The target is the disulphide bond corrector protein DsbC from Pyrinomonas, possibly a single domain of it.

Target sequence: MKDGPKIARSPDKHPRRAPYAIIYFALGLFALLQPSCTRKMESPTPKRASDIVRVEVTPIEMRAGDRAEAKIRVIVAHGYHINANPPTYDYLKATELQVSSTDSIAAGPPVYPPAIKRKFSFAPDPLAVYEGADTVIKLPLRAAQTARGKVELEARLRAQACDDQTCYPPREIRFAIPITVR

Starting minibinder: MVKARVYNAESAEFEYRKDGTLIVRIKLKDGSKVVHVINEKGEIKGIYEDAEDYEKLDYKVEVEVE

In silico complex, binder last:
């Protein structure tokens, strides 16, 4: 019949170097050989902002009618940083202090300290960050002429904590600024 | 040139910047927002916004470098 000796030539006892079957698995190999990012729900255990970022404030004494300055020290856990204010890029959430004035004590705009510049591979420019325990936000205060006694200003610090790979959801730290007016 | 593909999201916005980075702004079906910043080499930074339960987010970003 017409099935000649061609069948007797078994085409291959050795795998060919680049058959189309390799192409079907190349998507998997391509993912291994090329940078490929697949994000799934299985992320590391989150850290809360209160575990990573803390604040300390020294009670303030001031006289009625006077101006003073509150110092809010921001403490960032080792291995983490928060974005400065202003941050280097618009997609980074700034560290932001908000303070509620009272009838007797007015809070002015916060003054943010100079940032540390850190280089990260994902971005071409060094990032403006705060880290460690040396970050102090300064808050101008004015006491009304009629102010007296103990006052607590409600304050909120919003910060986005990051490690080298991930910026976690921004968290708000609520605290009081204790003031005694004499 | 870096390209990205987003799966299982409500929407995704793509912004190529002059410095060669690709910004991917993702809105998820539960209202969570995530930003991925991807450089020309395909290195990626994840930035979670408005994501109370970020561990439970079910989305995927695939990155391809030319």
């Amino acid at each position: 019949m017409k099935d000649g000796p061609k069948i007797a030539r078994s085409p291959d006892k050795h795998p060919r170097r680049a058959p189309y079957a390799i192409i079907y698995f190349a998507l998997g190999l391509f993912a291994l050989l090329q940078p490929s990012c697949t994000r799934k729900m299985e992320s590391p255990t989150p850290k809360r902002a209160s575990d990573i970022v803390r604040v300390e404030v020294t009670p303030i004494e001031m006289r009625a009618g006077d101006r003073a300055e509150a110092k809010i020290r921001v403490i960032v856990a080792h291995g983490y940083h928060i974005n400065a204010n202003p941050p280097t890029y618009d997609y980074l959430k700034a560290t932001e202090l908000q303070v509620s004035s009272t009838d007797s004590i007015a809070a002015g705009p916060p003054v943010y300290p100079p940032a540390i510049k850190r280089k990260f591979s994902f971005a071409p420019d060094p990032l403006a960050v705060y880290e460690g325990a040396d970050t102090v936000i300064k808050l101008p205060l004015r006491a009304a002429q009629t102010a007296r006694g103990k006052v607590e200003l409600e304050a909120r610090l919003r910060a986005q904590a990051c490690d080298d790979q991930t910026c976690y959801p921004p968290r708000e730290i609520r605290f009081a600024i204790p003031i005694t007016v004499r | 040139m870096v390209k990205a593909r987003v799966y299982n999201a409500e929407s995704a916005e793509f912004e190529y910047r002059k410095d060669g980075t690709l910004i991917v702004r993702i809105k998820l079906k539960d209202g969570s927002k995530v930003v991925h910043v991807i450089n020309e080499k395909g290195e990626i930074k994840g930035i979670y916004e408005d994501a109370e339960d970020y561990e439970k987010l079910d989305y995927k970003v695939e990155v391809e470098v030319e």

All structures and binding effects described here are computed predictions, not measurements.

The first variant is Ile23Trp, in the binder's third strand, where isoleucine rests against target Tyr91. Compared with the starting design, which serves as the template, predicted binding is far worse. The variant cannot be placed reliably on the target, so its contacts are unknown. The indole ring is probably too large for the space beside Tyr91.

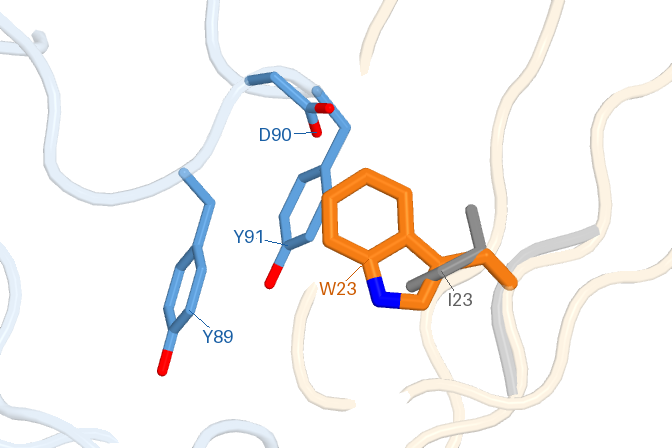
Ile23Trp overlaid on the template pose near target Tyr89, Asp90 and Tyr91, with the old side chain gray, the new one orange and target residues blue. Here and below, any dashes link polar atoms that lie close in one sampled model; the text follows the consensus of the predictions, so the two can differ.

Lys45Met and Glu55Phe come together. Binder Lys45, in strand 5, lies against target Phe122, Gln165 and Thr166 and hydrogen-bonds to the backbone of Asp163 and Asp164, while binder Glu55, in a loop, touches target Pro46. Predicted affinity goes up, and this variant becomes the template. Met45 gives up the hydrogen bonds but nestles among target Phe122, Asp164, Gln165 and Thr166. Phe55 meets target Arg48, and binder Ile47 gains target Leu92. An uncharged chain may suit the surface around Phe122, though either substitution could be responsible.

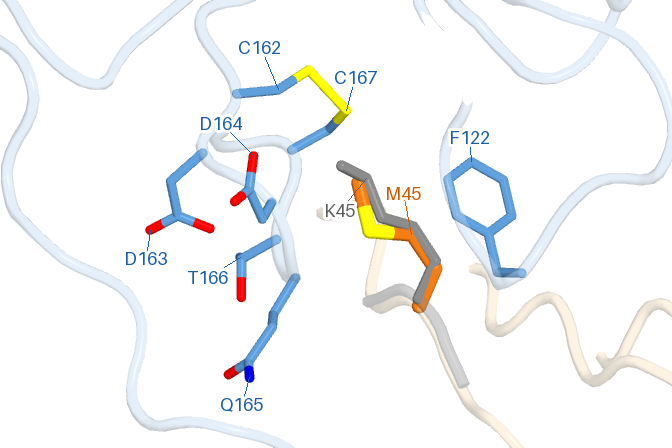
Lys45Met beside target Phe122 and Cys162 through Cys167, with the old binder overlaid on the new pose.

Ile23Phe puts a smaller aromatic ring in place of the isoleucine that contacts target Tyr91. This sequence is predicted to bind far more loosely than the template, and it has no dependable pose. With tryptophan faring similarly, the position seems to need a compact aliphatic side chain.

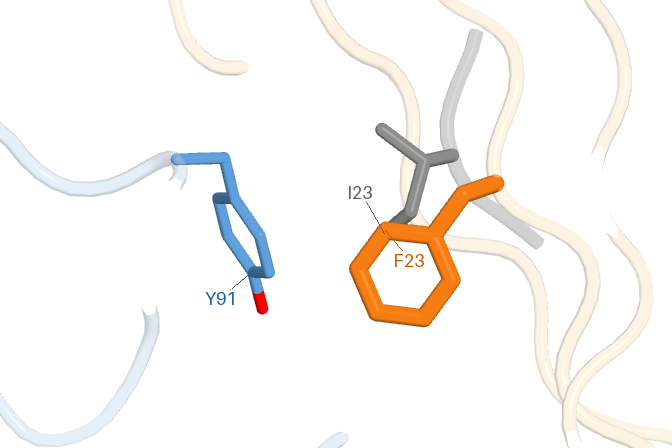
Ile23Phe beside target Tyr91.

Ile47Phe changes a strand 5 residue that sits against target Tyr91, Leu92 and Cys167. In short, binding is likely worse. Phe47 keeps those partners and adds target Phe122, but the binder shifts. It gains contacts with target Arg39, Met41 and Pro44 while losing some along target Lys6 to Ala8, including a backbone hydrogen bond from binder Ala4. The larger ring may fit only by displacing the binder.

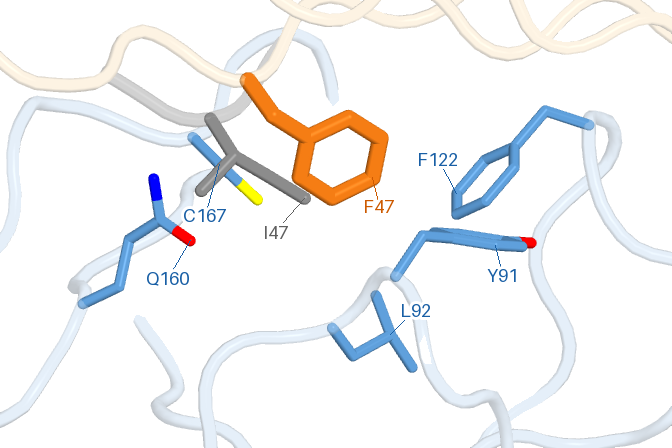
Ile47Phe among target Tyr91, Leu92, Phe122, Gln160 and Cys167.

The next variant pairs Lys41Glu with Glu49Pro. Binder Lys41, in a loop, only grazes target Arg39, and binder Glu49, in strand 5, lies against target Lys93. According to the model, the pair likely diminishes binding greatly, and no trustworthy pose emerges. Proline removes a negative charge near Lys93 and could distort the strand that pairs with the target, although Lys41Glu may contribute too.

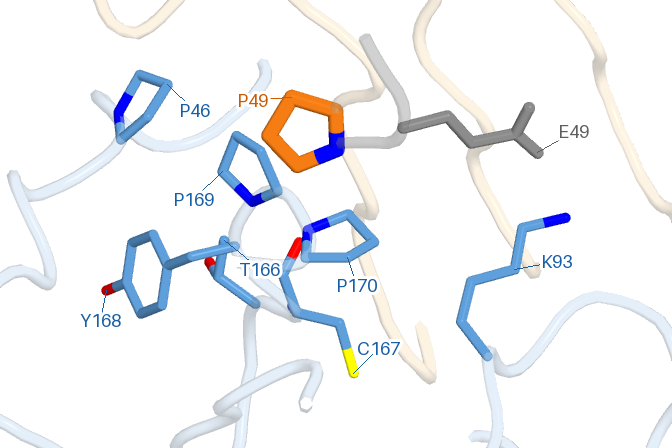
Glu49Pro overlaid on the template pose near target Pro46, Lys93 and Thr166 through Pro170.

Ala12Pro and Tyr54Asp alter a strand 2 alanine that touches target Lys6 and a loop tyrosine that contacts target Pro46 and Pro169. Set against the template, the variant's predicted binding is far inferior, and its placement is uncertain. Proline lacks the backbone NH that a strand uses for pairing, and aspartate cannot cover proline rings as tyrosine does. Either could explain the loss.

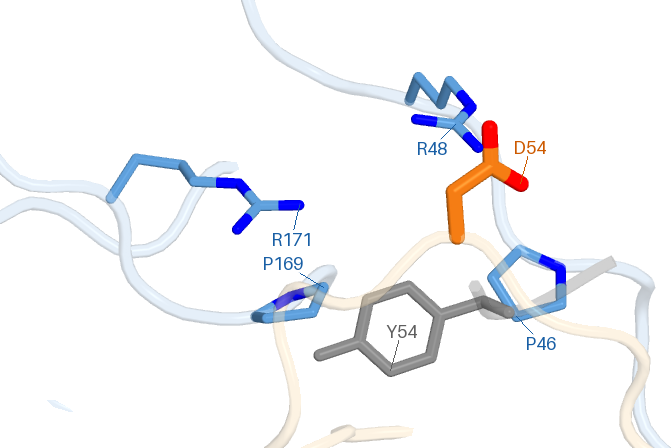
Tyr54Asp overlaid on the template pose near target Pro46, Arg48, Pro169 and Arg171.

Arg17Gln replaces the strand 2 arginine that forms a salt bridge with target Asp90. Relative to the template, computed binding is much worse. Gln17 finds no lasting partner, and the binder moves, losing contacts with target Pro46, Leu92 and Asp164 while gaining others with Pro44 and Ser121. The salt bridge appears to be an anchor that a shorter, neutral side chain cannot supply.

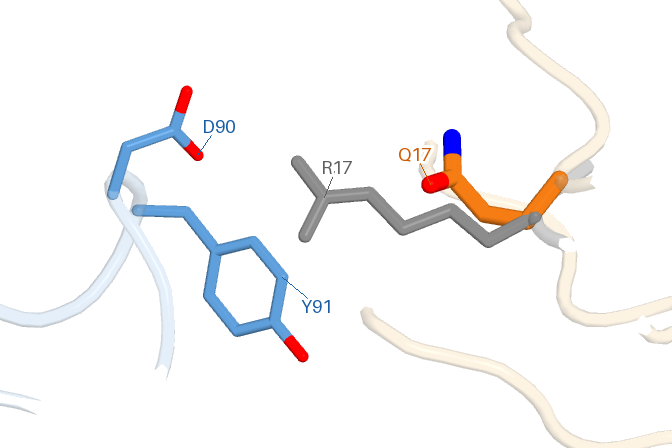
Arg17Gln beside target Asp90 and Tyr91.

Glu66Thr changes the binder's C-terminal residue, in strand 6, which just brushes target Cys37. Predicted affinity stays about level, and the template is kept. Thr66 makes no consistent contact. The pose shifts and trades peripheral contacts, among them that of binder Phe55 with target Arg48, suggesting that this end of the chain contributes little.

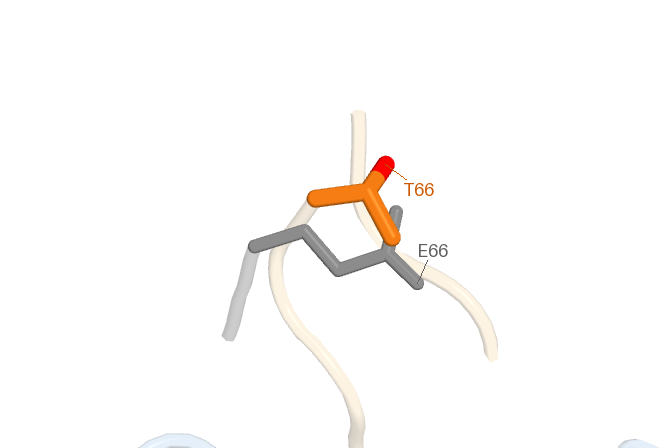
Glu66Thr, with no target residue close enough to be drawn.

Val6Leu is combined with Glu49Leu. Binder Val6, in strand 1, shares a backbone hydrogen bond with target Lys6, and binder Glu49 adjoins target Lys93. The sequence containing both is expected to bind far more loosely, and the model cannot settle on a pose. Like proline, leucine at 49 removes the acid next to Lys93, which could explain both results. Neither variant isolates that position, however, and leucine at 6 also favors a strand less than valine does.

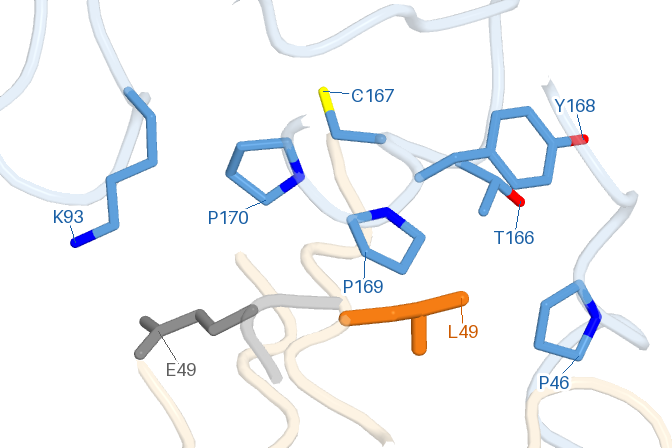
Glu49Leu overlaid on the template pose near target Pro46, Lys93 and Thr166 through Pro170.

Arg17Lys and Glu43Tyr replace the binder arginine bridged to target Asp90 and a strand 5 glutamate that lightly contacts target Met41, Ser121 and Phe122. The upshot is likely worse binding. Tyr43 settles against Ser121, but Lys17 holds no stable contact despite its charge. In the shifted pose, binder Arg25 bridges to Asp90 instead, which may soften the loss. Together with the glutamine result, this suggests that arginine's reach and forked tip matter, though Tyr43 clouds the comparison.

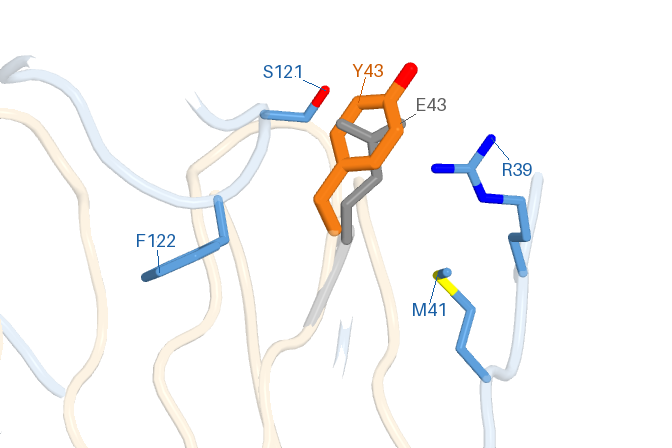
Glu43Tyr near target Arg39, Met41, Ser121 and Phe122.

Ile44Ser substitutes a strand 5 residue that is only marginally in contact with target Gln165. The model indicates that it likely enhances binding, and the variant becomes the template. Ser44 itself merely skims target Phe122 and Gln165. As the pose shifts, binder Met1, Val35 and Glu43 gain contacts with target Arg9, Tyr91 and Ser121 respectively, while contacts with target Lys6 and Asp164 are lost. Serine's own contacts do not explain the gain, but a smaller side chain may let the binder sit more comfortably.

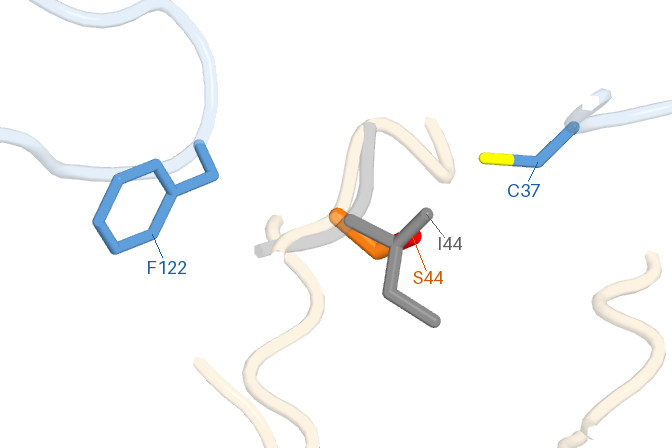
Ile44Ser near target Cys37 and Phe122, with the old binder overlaid on the new pose.

Arg5Trp comes with Val65Thr. Binder Arg5, in strand 1, lies along target Pro5 and Ile7, whereas binder Val65, in strand 6, has no regular target partner. Weighed against the template, modelled binding is far inferior. Neither new residue keeps hold of the target, and the shifted binder loses contacts with target Arg9 and Tyr168, as well as the backbone hydrogen bond from its Gly46 to target Gln165. Tryptophan's bulk may disturb the seating, or threonine may weaken the binder's fold.

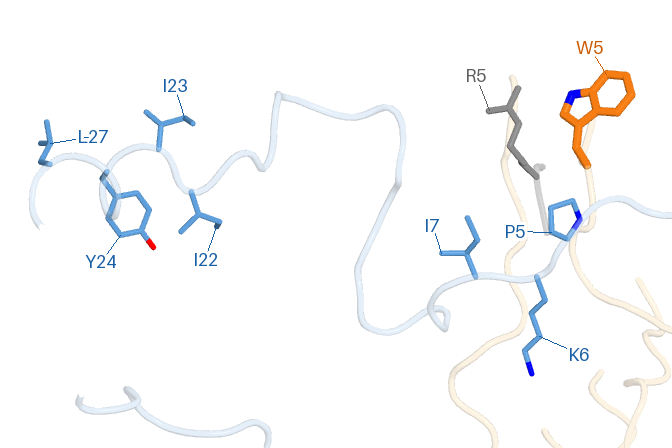
Arg5Trp near target Pro5, Lys6, Ile7, Ile22, Ile23, Tyr24 and Leu27.

Gly46Lys adds a side chain in strand 5, where the binder's backbone hydrogen-bonds to that of target Gln165 and Cys167. Predicted binding is better than the template's, and this variant takes over as the template. Lys46 keeps the same backbone bonds. With a shift in pose, binder Met45 gains target Asp164 and Cys167, while binder Val35, Ile47 and Ala51 lose target Tyr91, Leu92 and Pro169 respectively. Lysine adds no contact of its own, so the benefit may come from steadying a strand that glycine leaves flexible.

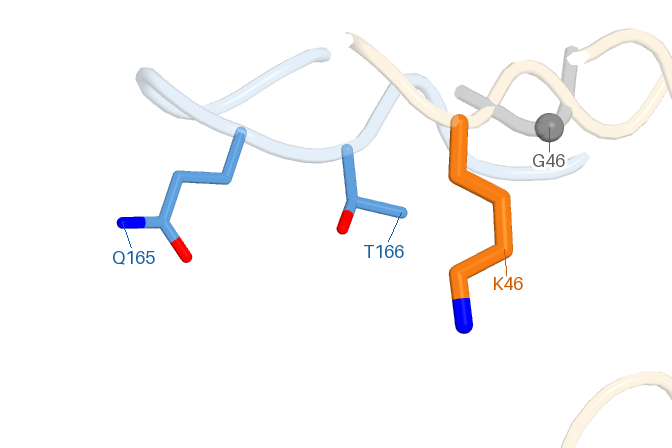
Gly46Lys beside target Gln165 and Thr166.

Asp19Phe and Lys46Arg change a loop aspartate resting on target Pro124 and the binder lysine whose backbone pairs with target Gln165 and Cys167. Computed affinity is essentially flat, so the template stands. Although the pose shifts, Phe19 still meets Pro124 and Arg46 retains the pairing. Both positions appear tolerant, unless opposing effects cancel.

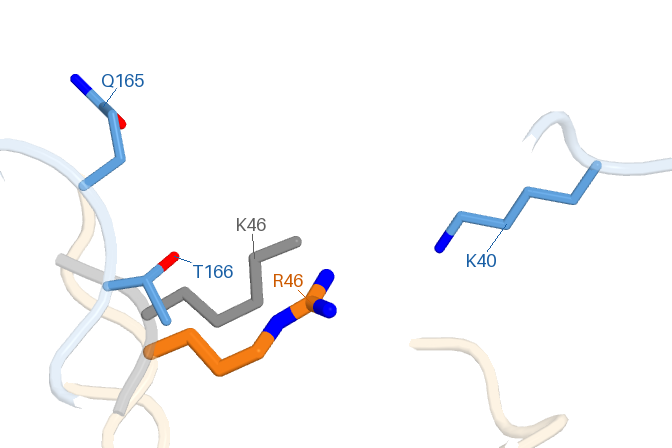
Lys46Arg near target Lys40, Gln165 and Thr166.

Ala12Val and Asp19His involve the strand 2 alanine, which has no steady partner in this template, and the binder aspartate beside target Pro124. This sequence is predicted to bind about as tightly as the template and is not carried forward. Val12 stays clear of the target, His19 keeps Pro124, and binder Phe14 loses target Ile7 as the pose moves. Contact with Pro124 seems to ask for no particular chemistry.

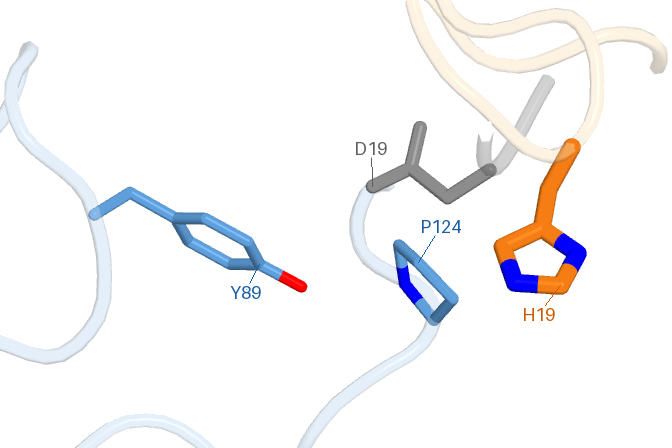
Asp19His near target Tyr89 and Pro124.

Arg5Gln replaces the strand 1 arginine, which in the current template only glances off target Pro5 and Lys6. In brief, there is likely no change in binding, and the template remains. Gln5 makes no persistent contact, and the pose shifts, separating binder Met45 from target Cys167. The arginine appears dispensable here, so the earlier drop with Arg5Trp and Val65Thr may owe more to what was introduced than to what was removed.

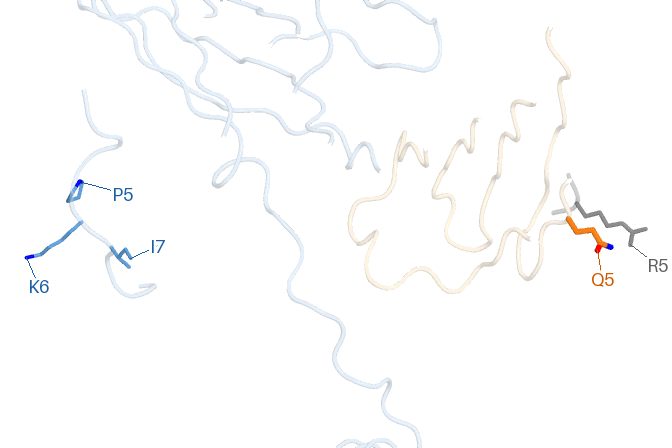
Arg5Gln near target Pro5, Lys6 and Ile7.

Ala9Glu and Lys46Ile alter a loop alanine with no stable target contact and the binder lysine paired with target Gln165 and Cys167. By the model's account, they likely have no effect on binding, and neither is adopted. The pose is different, yet Ile46 preserves the backbone bonds, and Glu9 gains no partner. Similar results with lysine, arginine and isoleucine suggest that position 46 benefits from strand stability more than from charge.

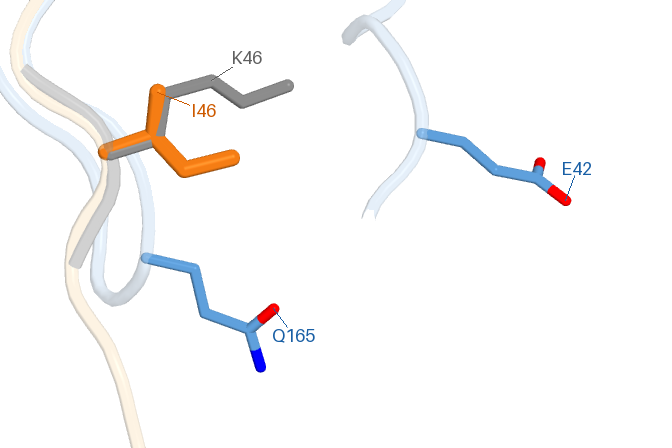
Lys46Ile near target Glu42 and Gln165, with the old binder overlaid on the new pose.

The best design carries Ile44Ser, Lys45Met, Gly46Lys and Glu55Phe. It is predicted to bind far better than the starting design, with a confidently modelled interface.

Final sequence: MVKARVYNAESAEFEYRKDGTLIVRIKLKDGSKVVHVINEKGESMKIYEDAEDYFKLDYKVEVEVE

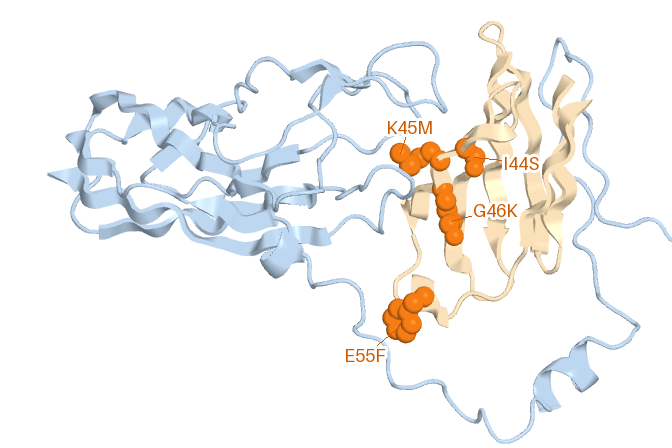
The final complex, with the target pale blue, the binder pale orange and side chains that differ from the start as orange spheres.

The predictions favor a binder whose strand 5 pairs with target Gln165 and Cys167 through the backbones of residues 46 and 48. Lysine does better than glycine at 46, with arginine and isoleucine apparently equivalent, and serine does better than isoleucine at 44. Met45 lines target Phe122 and Asp164 through Cys167, though its benefit is not separated from that of Phe55. Binder Tyr48 and Tyr54 cover target Tyr168 and Pro169.

Around target Tyr91 and Phe122, the modelled interface relies on branched aliphatic side chains: binder Ile23, Val37 and Ile47. It favors arginine at 17 for target Asp90 and, less certainly, glutamate at 49, which forms a salt bridge with target Lys93 in the final design. Binder positions 9, 19 and 66 look permissive. The predictions argue against aromatic rings at 23 or 47 and against replacing Arg17. On the evidence of paired substitutions only, they also discourage proline in the contacting strands, tryptophan at 5 and aspartate at 54.